Researcher: This site on a phage protein mixes charged and hydrophobic side chains across its strands. How does an antibody Fv pair with the charges while covering the greasy parts?

The target: MEFNEFKDRAYFFQYINKGPYPDEEEKMKLYSCFCKIYNPSMKDREILKATESKSGLTIIVRSSKTEYLPQTNHLVKIDRGSYSDKLFNIEEIRIDTPDIGYNTVVLSEK

The starting Fv: VH: QVQLVQSGAEVKKPGASVKVSCKAFGYTFTDYDIHWVRQAPGQGLEWVGWIIPGLGEPKYAQKFQGRVTMTRDTSISTAYMELSRLRSDDTAVYYCARWNDGLRAFDIWGQGTMVTVSS VL: DIQMTQSPSSVSASVGDRVTIACRASESIRTLLNWYQQRPGKAPQLLIYAASSLQSGVPSRFSGSGSGTDFTLTINSLQPEDFATYYCQQGKIEPATFGGGTKLEIK

The two are predicted to dock like this:
């Protein structure tokens, strides 16, 4: 399934320790933006395979003006019916790829 | 015109529940988070929680966990906050506010809903 | 949670005065500091975001400065409509936390 428009929303989260103990970790919302959703490329599939991921997704987002940048320890939810109950890990981020001002984010289902 | 319009004032007895509505106009409801912030008479602003309308996913301040439920109906662009087991110290104006990730700020506020809890 | 401390809690001033309000965060919030104005009986309204950026429609007599933990709101040439309560709020992490407010009263 291929989408050429920024129609869906991606929501970015991070677990943050609120104290010195492991059980004080909290999932916190970092940012949200429009995204384009793609099936993983062959390069992306090799990344997902190397991490033993069940299934994956590739999204393209515009660079944030608030200086948010996705990081591999961030988590993603996508506002589309087929993905709305899934939590994704970020496996790779490609800055200014495919074009300047756009970032590619390779996702794996958690 | 971008705005948030809240339901009217409520008077409740201790132990009751209240449900406040917040209807969005002039923008795509699912593009922004909705937060709830309250203000007791003569006091400052206290965060209650938020909901991501696109996901239906809420998060609550620890103080309210177990007593508050935040929901939404995307078909009518409306968010809801329900607070149960009301106490007299829940008397406050309850605001909904739109969180703008592009600004990292609350850029639109509802007019507020006065909830009075008295015996 | 990040605590926000405002000072003073109230200030009396006359029309035409210059007023400065301070806000301090318990840890660095970089420039992610917002200012809101609340007139009596009204909802808060965004004045300044990102420490120093004026929201659309806000008069240029309002200015904000600071980074890290220390921030300032300045009102130059105070007008009658500026007598209100002002709140700072950090936009770095949830939960959203507000300063205790500064009530600006007519002298």
């Amino acid at each position: 399934m291929e989408f050429n428009e920024f129609k869906d929303r991606a929501y970015f989260f991070q677990y943050i320790n609120k104290g010195p103990y492991p059980d004080e970790e909290e999932k916190m919302k970092l940012y949200s933006c429009f995204c384009k959703i793609y099936n993983p490329s062959m390069k992306d599939r090799e990344i997902l395979k190397a991490t033993e991921s069940k299934s994956g997704l590739t999204i393209i987002v515009r660079s944030s003006k608030t200086e948010y940048l996705p990081q591999t320890n961030h988590l993603v939810k996508i506002d589309r019916g087929s993905y709305s109950d899934k939590l994704f890990n970020i496996e790779e981020i490609r800055i200014d790829t495919p074009d300047i001002g756009y970032n590619t984010v390779v996702l794996s289902e958690k | 015109q971008v705005q948030l319009v809240q339901s009217g004032a409520e008077v409740k007895k201790p132990g009751a529940s209240v449900k406040v509505s917040c209807k969005a106009f002039g923008y795509t409801f699912t593009d922004y988070d909705i937060h709830w912030v309250r203000q007791a008479p003569g006091q400052g602003l206290e965060w209650v929680g938020w909901i991501i309308p696109g996901l239906g996913e809420p998060k609550y301040a620890q103080k309210f966990q177990g007593r508050v439920t935040m929901t939404r109906d995307t078909s009518i662009s409306t968010a809801y906050m329900e607070l149960s087991r009301l106490r007299s110290d829940d008397t406050a104006v309850y605001y909904c506010a739109r969180w703008n990730d592009g600004l990292r700020a609350f850029d639109i506020w509802g007019q507020g809903t006065m909830v009075t809890v008295s015996s | 949670d990040i605590q926000m401390t405002q000072s003073p809690s109230s200030v009396s001033a006359s029309v035409g005065d210059r007023v400065t309000i301070a806000c301090r965060a318990s840890e660095s919030i970089r420039t992610l500091l917002n200012w809101y104005q609340q007139r009596p009986g009204k909802a808060p309204q965004l004045l300044i975001y990102a420490a120093s950026s004026l929201q659309s429609g806000v008069p240029s007599r309002f200015s904000g400065s600071g980074s890290g933990t220390d921030f300032t709101l300045t009102i130059n040439s105070l007008q009658p409509e500026d007598f209100a309560t002002y709140y700072c709020q950090q936009g770095k992490i949830e939960p959203a936390t507000f300063g205790g407010g500064t009530k600006l009263e007519i002298k």

Modeller: Every structure and effect here comes from computing and comparing complexes, not from measurement. Numbering is sequential along each chain. Initially, heavy Asp33, Glu57 and Asp101 pair with target lysines, and heavy Lys59 with target Glu26. Heavy Ile52 and Leu55 rest against target Tyr11, while the light chain reaches target Met28.

Researcher: Does heavy Asp31→Gln/Glu57→Asp give better affinity than the starting design has?

Modeller: Yes, better predicted affinity, and this mutant becomes the baseline. Heavy Gln31 still lies against target Arg9 and Phe34 but loses the backbone hydrogen bond to Arg9. The shorter heavy Asp57 keeps the salt bridges to target Lys27 and Lys77. These contacts don't explain the gain.

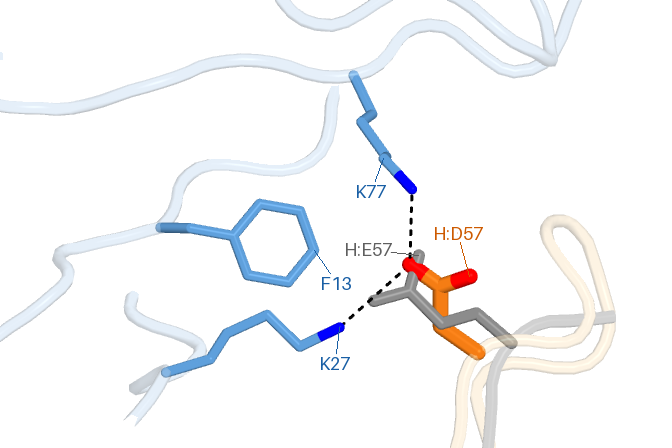
Heavy Glu57→Asp, old side chain gray and new orange, with target Phe13, Lys27 and Lys77 in blue. These views use one predicted model apiece and draw its polar contacts as dashes; the text goes by what most predictions agree on, which may be fewer bonds.

Researcher: Is binding lost with heavy Leu55→Tyr/Trp99→Glu plus light Ile93→Arg?

Modeller: Yes, predicted binding declines sharply, with no reliable placement for the Fv. Heavy Leu55 normally nestles among target Tyr11, Phe13, Lys77 and Asp79, whereas heavy Trp99 and light Ile93 only graze the target. Tyrosine may crowd that patch, but the edits aren't separable.

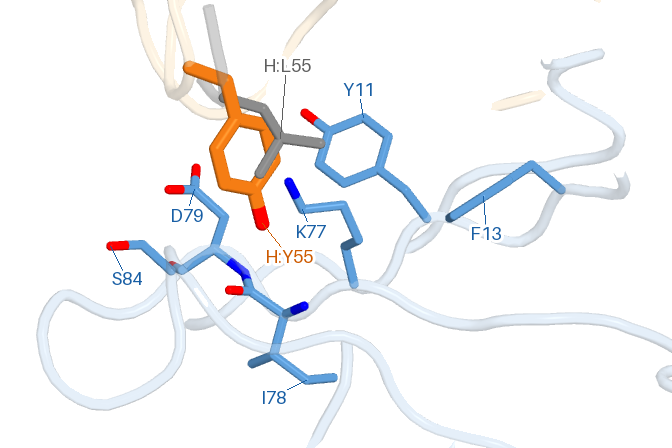
Heavy Leu55→Tyr with target Tyr11, Phe13, Lys77 and Asp79.

Researcher: Is the binder improved by heavy Gln31→Asp/Pro58→Thr plus light Ile93→Thr?

Modeller: It appears so in the predictions, and all three edits enter the baseline. Heavy Asp31 regains its backbone hydrogen bond to target Arg9, while neither threonine makes a lasting contact. Elsewhere, packing increases, but heavy Thr30 loses its hydrogen bond to target Tyr11, and heavy Asp101 its salt bridge to target Lys29. No single edit can take the credit.

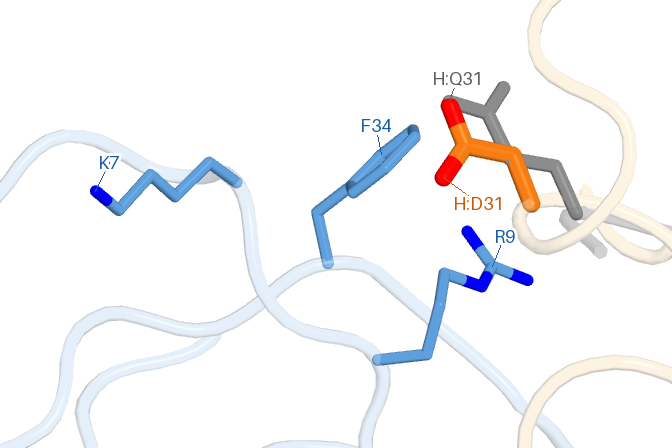
Heavy Gln31→Asp with target Lys7, Arg9 and Phe34.

Researcher: Does the heavy Gly102→Asp mutant lose or gain affinity relative to the baseline?

Modeller: It gains predicted affinity and becomes the baseline. This CDR-H3 aspartate only brushes target Tyr31 and Thr66, much as glycine brushes Thr66. However, the heavy Thr30 hydrogen bond and Asp101 salt bridge return as the added packing recedes, so the benefit may be indirect, through loop shape.

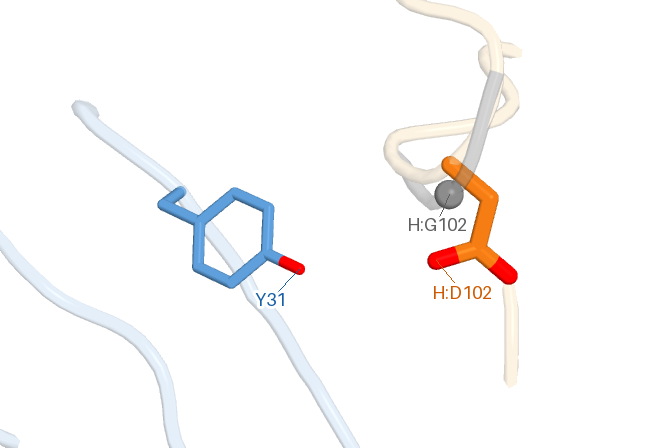
Heavy Gly102→Asp with target Tyr31.

Researcher: How would you characterise the impact of heavy Asp57→Lys/Thr58→Ile/Arg104→Ile on the bound state?

Modeller: The modelled bound state is greatly destabilised, and its geometry is uncertain. Heavy Lys57 would face target Lys27 and Lys77, plausibly turning attraction into repulsion. Isoleucine's side chain also cannot reproduce heavy Arg104's hydrogen bond to the target Leu30 backbone.

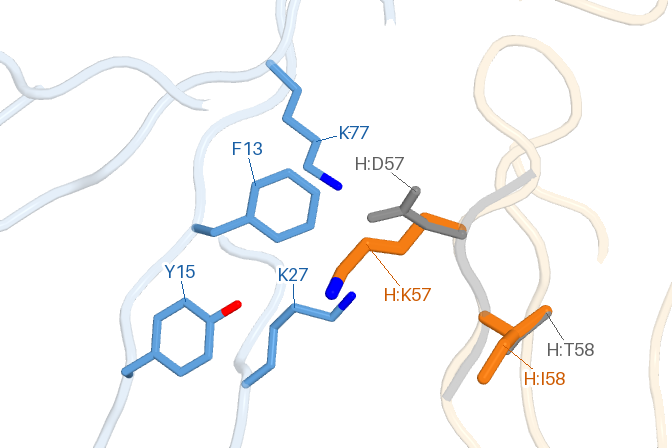
Heavy Asp57→Lys/Thr58→Ile, overlaid on the baseline pose, with target Lys27 and Lys77.

Researcher: What's heavy Trp50→Glu likely to do to binding?

Modeller: It's expected to diminish it. This CDR-H2 tryptophan lies against target Lys29, whereas glutamate finds no consistent partner, and light Glu94 also loses its packing with target Met28. A broad ring seems to suit that lysine better here than another acid.

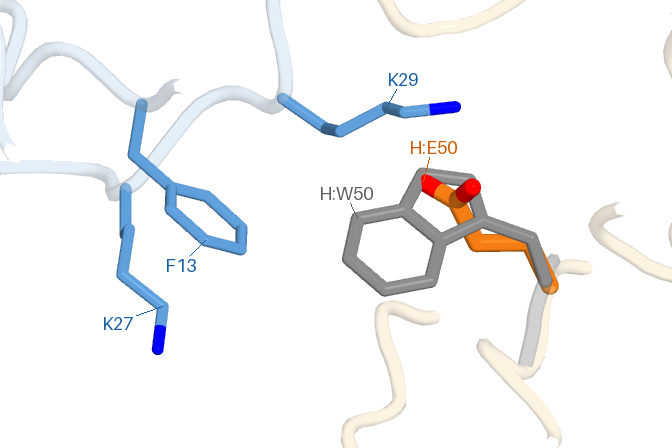
Heavy Trp50→Glu with target Phe13, Lys27 and Lys29.

Researcher: Does heavy Leu55→Val give better affinity than the baseline has?

Modeller: No, far poorer predicted affinity. Valine still meets target Tyr11, Lys77 and Asp79 but misses Phe13, and heavy Asp33 stops packing against target Lys29. With one carbon fewer, valine probably underfills this hydrophobic patch.

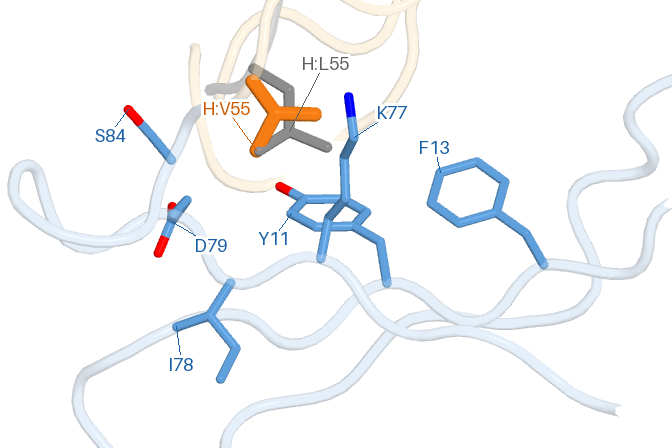
Heavy Leu55→Val with target Tyr11, Phe13, Lys77 and Asp79.

Researcher: Is binding lost with heavy Leu55→Ile/Lys59→Asn/Arg104→Gln?

Modeller: Yes, computed binding falls steeply, and no trustworthy arrangement emerges. The edits reshape the side chain facing target Phe13, remove the charge paired with target Glu26, and shorten the one reaching the target Leu30 backbone. Any of these could contribute.

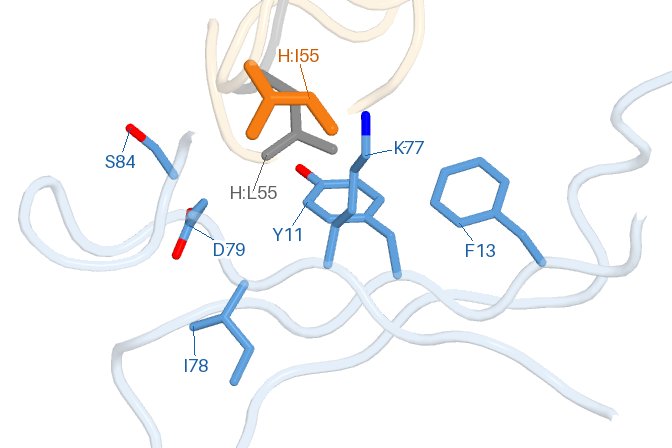
Heavy Leu55→Ile with target Tyr11, Phe13, Lys77 and Asp79.

Researcher: Is the binder improved by light Arg30→Ser?

Modeller: It appears not; predicted binding hardly changes, so the baseline stays. This CDR-L1 arginine skims target Thr66 and Glu67, while serine hydrogen-bonds to Glu67. A bond at the interface's edge may gain little over bonding to water.

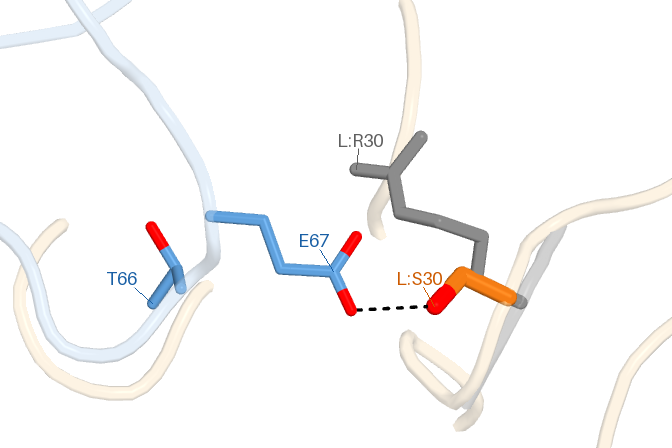
Light Arg30→Ser with target Thr66 and Glu67.

Researcher: Does the heavy Lys59→Asn mutant lose or gain affinity?

Modeller: It loses a great deal of predicted affinity. Asparagine retains the hydrogen bond to the target Lys27 backbone, but gives up the salt bridge to target Glu26 and the packing against both residues. Lysine's charge and reach seem to supply what that hydrogen bond alone cannot.

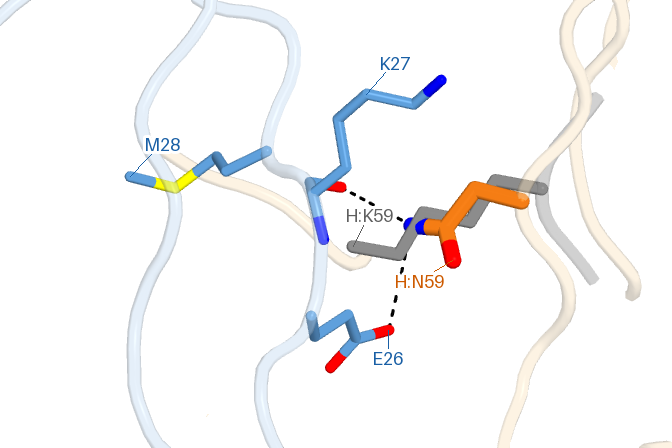
Heavy Lys59→Asn with target Glu26, Lys27 and Met28.

Researcher: How does heavy Gly54→Met/Leu55→Trp/Arg104→Lys affect the bound state?

Modeller: It is severely destabilised in the prediction, leaving the Fv's position unresolved. Heavy Gly54 sits just within reach of target Asp79, and Leu55 already occupies the neighbouring patch. Enlarging both may cause crowding, though the edit at heavy 104 could matter too.

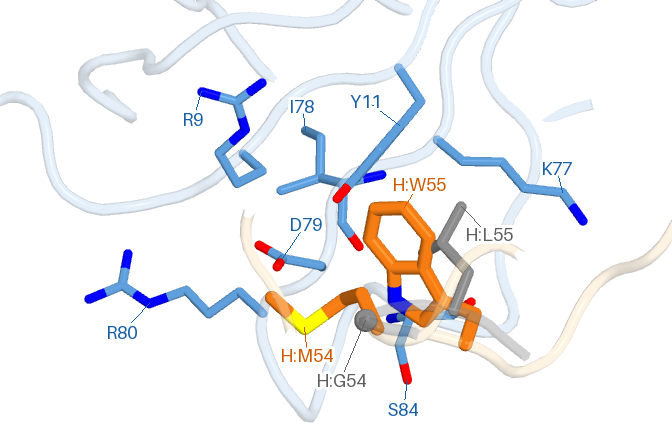
Heavy Gly54→Met/Leu55→Trp, overlaid on the baseline pose, with target Tyr11, Lys77 and Asp79.

Researcher: What's heavy Arg104→Tyr likely to do to binding?

Modeller: Likely nothing, as modelled, and the baseline keeps arginine. Tyrosine preserves the hydrogen bond to the target Leu30 backbone and the contact with Thr66. It adds packing against target Tyr31, while heavy Asp33 loses its packing against target Lys29. Positive charge looks dispensable here.

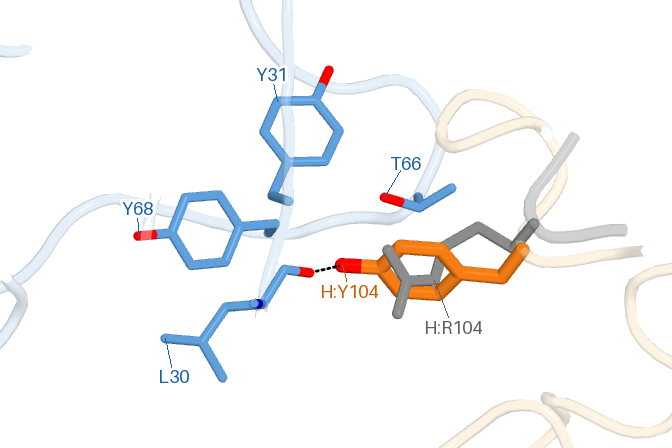
Heavy Arg104→Tyr with target Leu30, Tyr31 and Thr66.

Researcher: Does heavy Arg104→Gln give better affinity than the baseline has?

Modeller: No, poorer predicted affinity. Glutamine still touches target Thr66 but drops the Leu30 hydrogen bond. Heavy Asp33 loses its packing too, but that also happens with tyrosine, so the missing bond is the likelier cause.

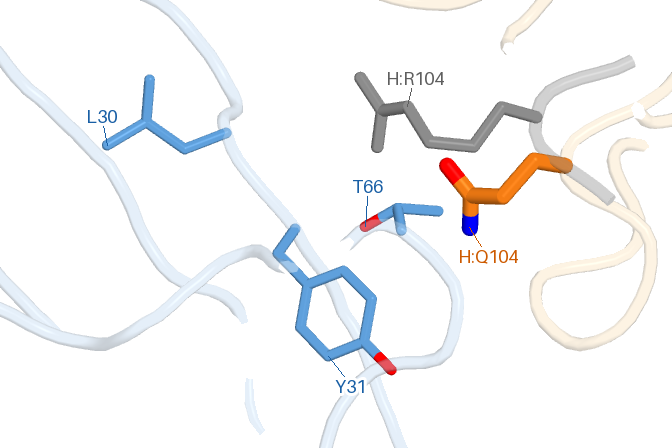
Heavy Arg104→Gln with target Leu30, Tyr31 and Thr66.

Researcher: Is binding lost with heavy Trp50→Asp?

Modeller: Yes, predicted binding declines. As with glutamate, the ring's contact with target Lys29 disappears, along with light Glu94's packing against target Met28. Heavy Asp31 now leans on target Arg9, apparently without making up the difference.

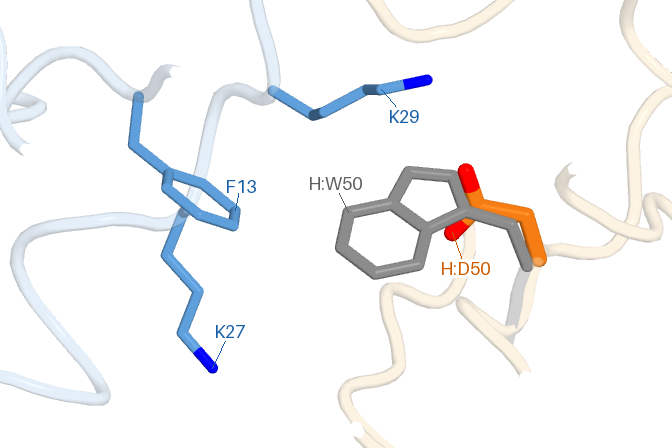
Heavy Trp50→Asp with target Phe13, Lys27 and Lys29.

Researcher: Is the binder improved by heavy Asp57→Asn plus light Glu94→Asp?

Modeller: It appears not; predicted binding worsens drastically, with no dependable complex. Neutral asparagine cannot form salt bridges to target Lys27 and Lys77, while the light edit shortens a side chain that bonds to the target Lys29 backbone. This mutant alone cannot separate those effects.

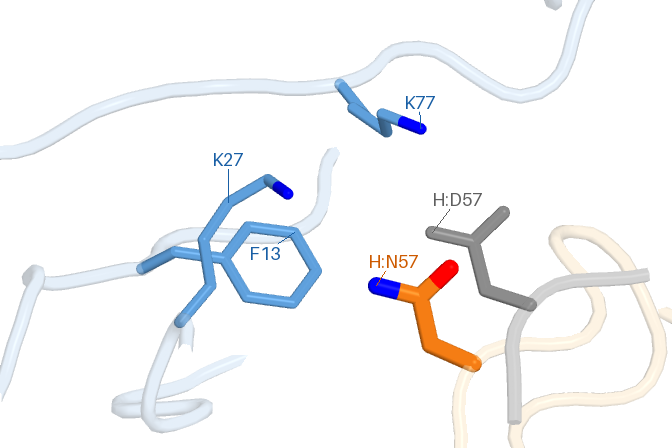
Heavy Asp57→Asn with target Phe13, Lys27 and Lys77.

Researcher: Does the heavy Trp50→Leu/Asp57→Ser mutant lose or gain affinity?

Modeller: It loses predicted affinity by a wide margin, and its contacts are too uncertain to read. It removes both the ring against target Lys29 and the acid paired with target Lys27 and Lys77, probably weakening the hold on this whole lysine cluster.

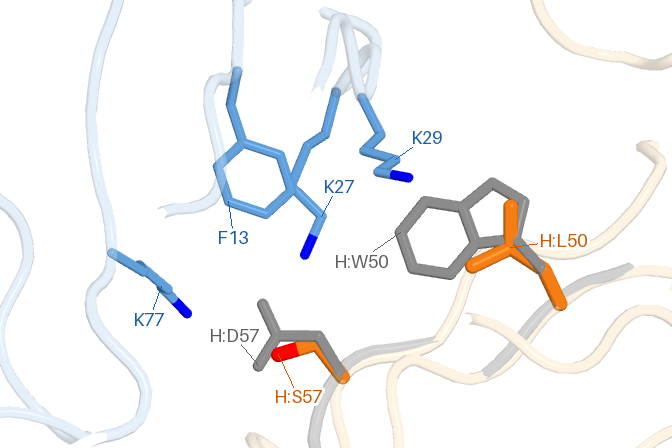
Heavy Trp50→Leu/Asp57→Ser, overlaid on the baseline pose, with target Lys27, Lys29 and Lys77.

Researcher: What impact does light Thr93→Tyr/Glu94→Asp have on the bound state?

Modeller: Its computed stability is essentially unaltered, so the baseline stands. Light Tyr93 gives up threonine's faint touch on target Met28. Light Asp94 keeps the Met28 contact and the bond to the target Lys29 backbone, and packs against that lysine. Extra heavy-chain packing may offset losing the heavy Thr30 hydrogen bond and Asp101 salt bridge, and bringing light Asp1 near the like-charged target Glu26. This tolerance suggests that heavy Asp57→Asn drives the loss in the other light Asp94 mutant.

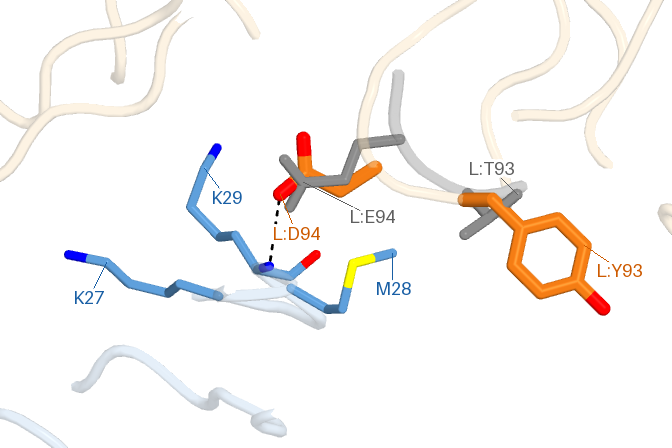
Light Thr93→Tyr/Glu94→Asp with target Lys27, Met28 and Lys29.

Researcher: Which design comes out best overall?

Modeller: The one carrying heavy Glu57→Asp/Pro58→Thr/Gly102→Asp and light Ile93→Thr, with heavy Asp31 restored. It is predicted to bind far better than the start, with a confidently modelled interface.

Its sequence: VH: QVQLVQSGAEVKKPGASVKVSCKAFGYTFTDYDIHWVRQAPGQGLEWVGWIIPGLGDTKYAQKFQGRVTMTRDTSISTAYMELSRLRSDDTAVYYCARWNDDLRAFDIWGQGTMVTVSS VL: DIQMTQSPSSVSASVGDRVTIACRASESIRTLLNWYQQRPGKAPQLLIYAASSLQSGVPSRFSGSGSGTDFTLTINSLQPEDFATYYCQQGKTEPATFGGGTKLEIK

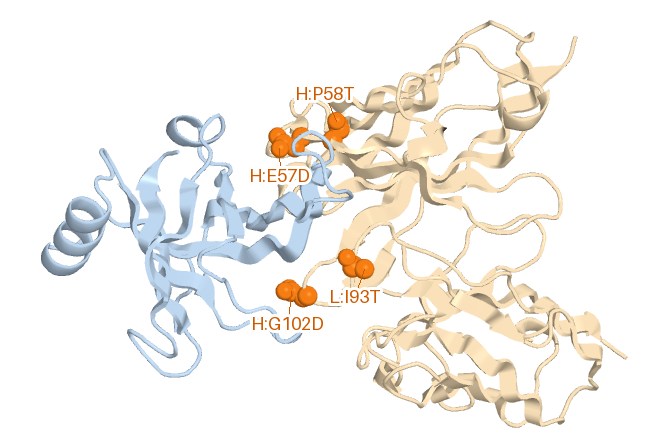
The final complex, target pale blue and binder pale orange, with side chains that differ from the start as orange spheres.

Researcher: What does this target want from a binder?

Modeller: In heavy CDR-H2, the predictions favour Leu55 against target Tyr11 and Phe13, a long, positive Lys59 for target Glu26, and Trp50's ring against target Lys29. They also favour an acid at heavy 57 for target Lys27 and Lys77, though that rests on combined edits. Heavy Asp33 and Asp101 pair with target Lys29 but are never varied.

In CDR-H3, they prefer aspartate to glycine at heavy 102, and a long hydrogen-bond donor, arginine or tyrosine, at heavy 104. Light 30 and 93 seem more permissive. They argue against acids at heavy 50, shrinking or probably enlarging heavy Leu55, and removing the charges at heavy 57 and 59.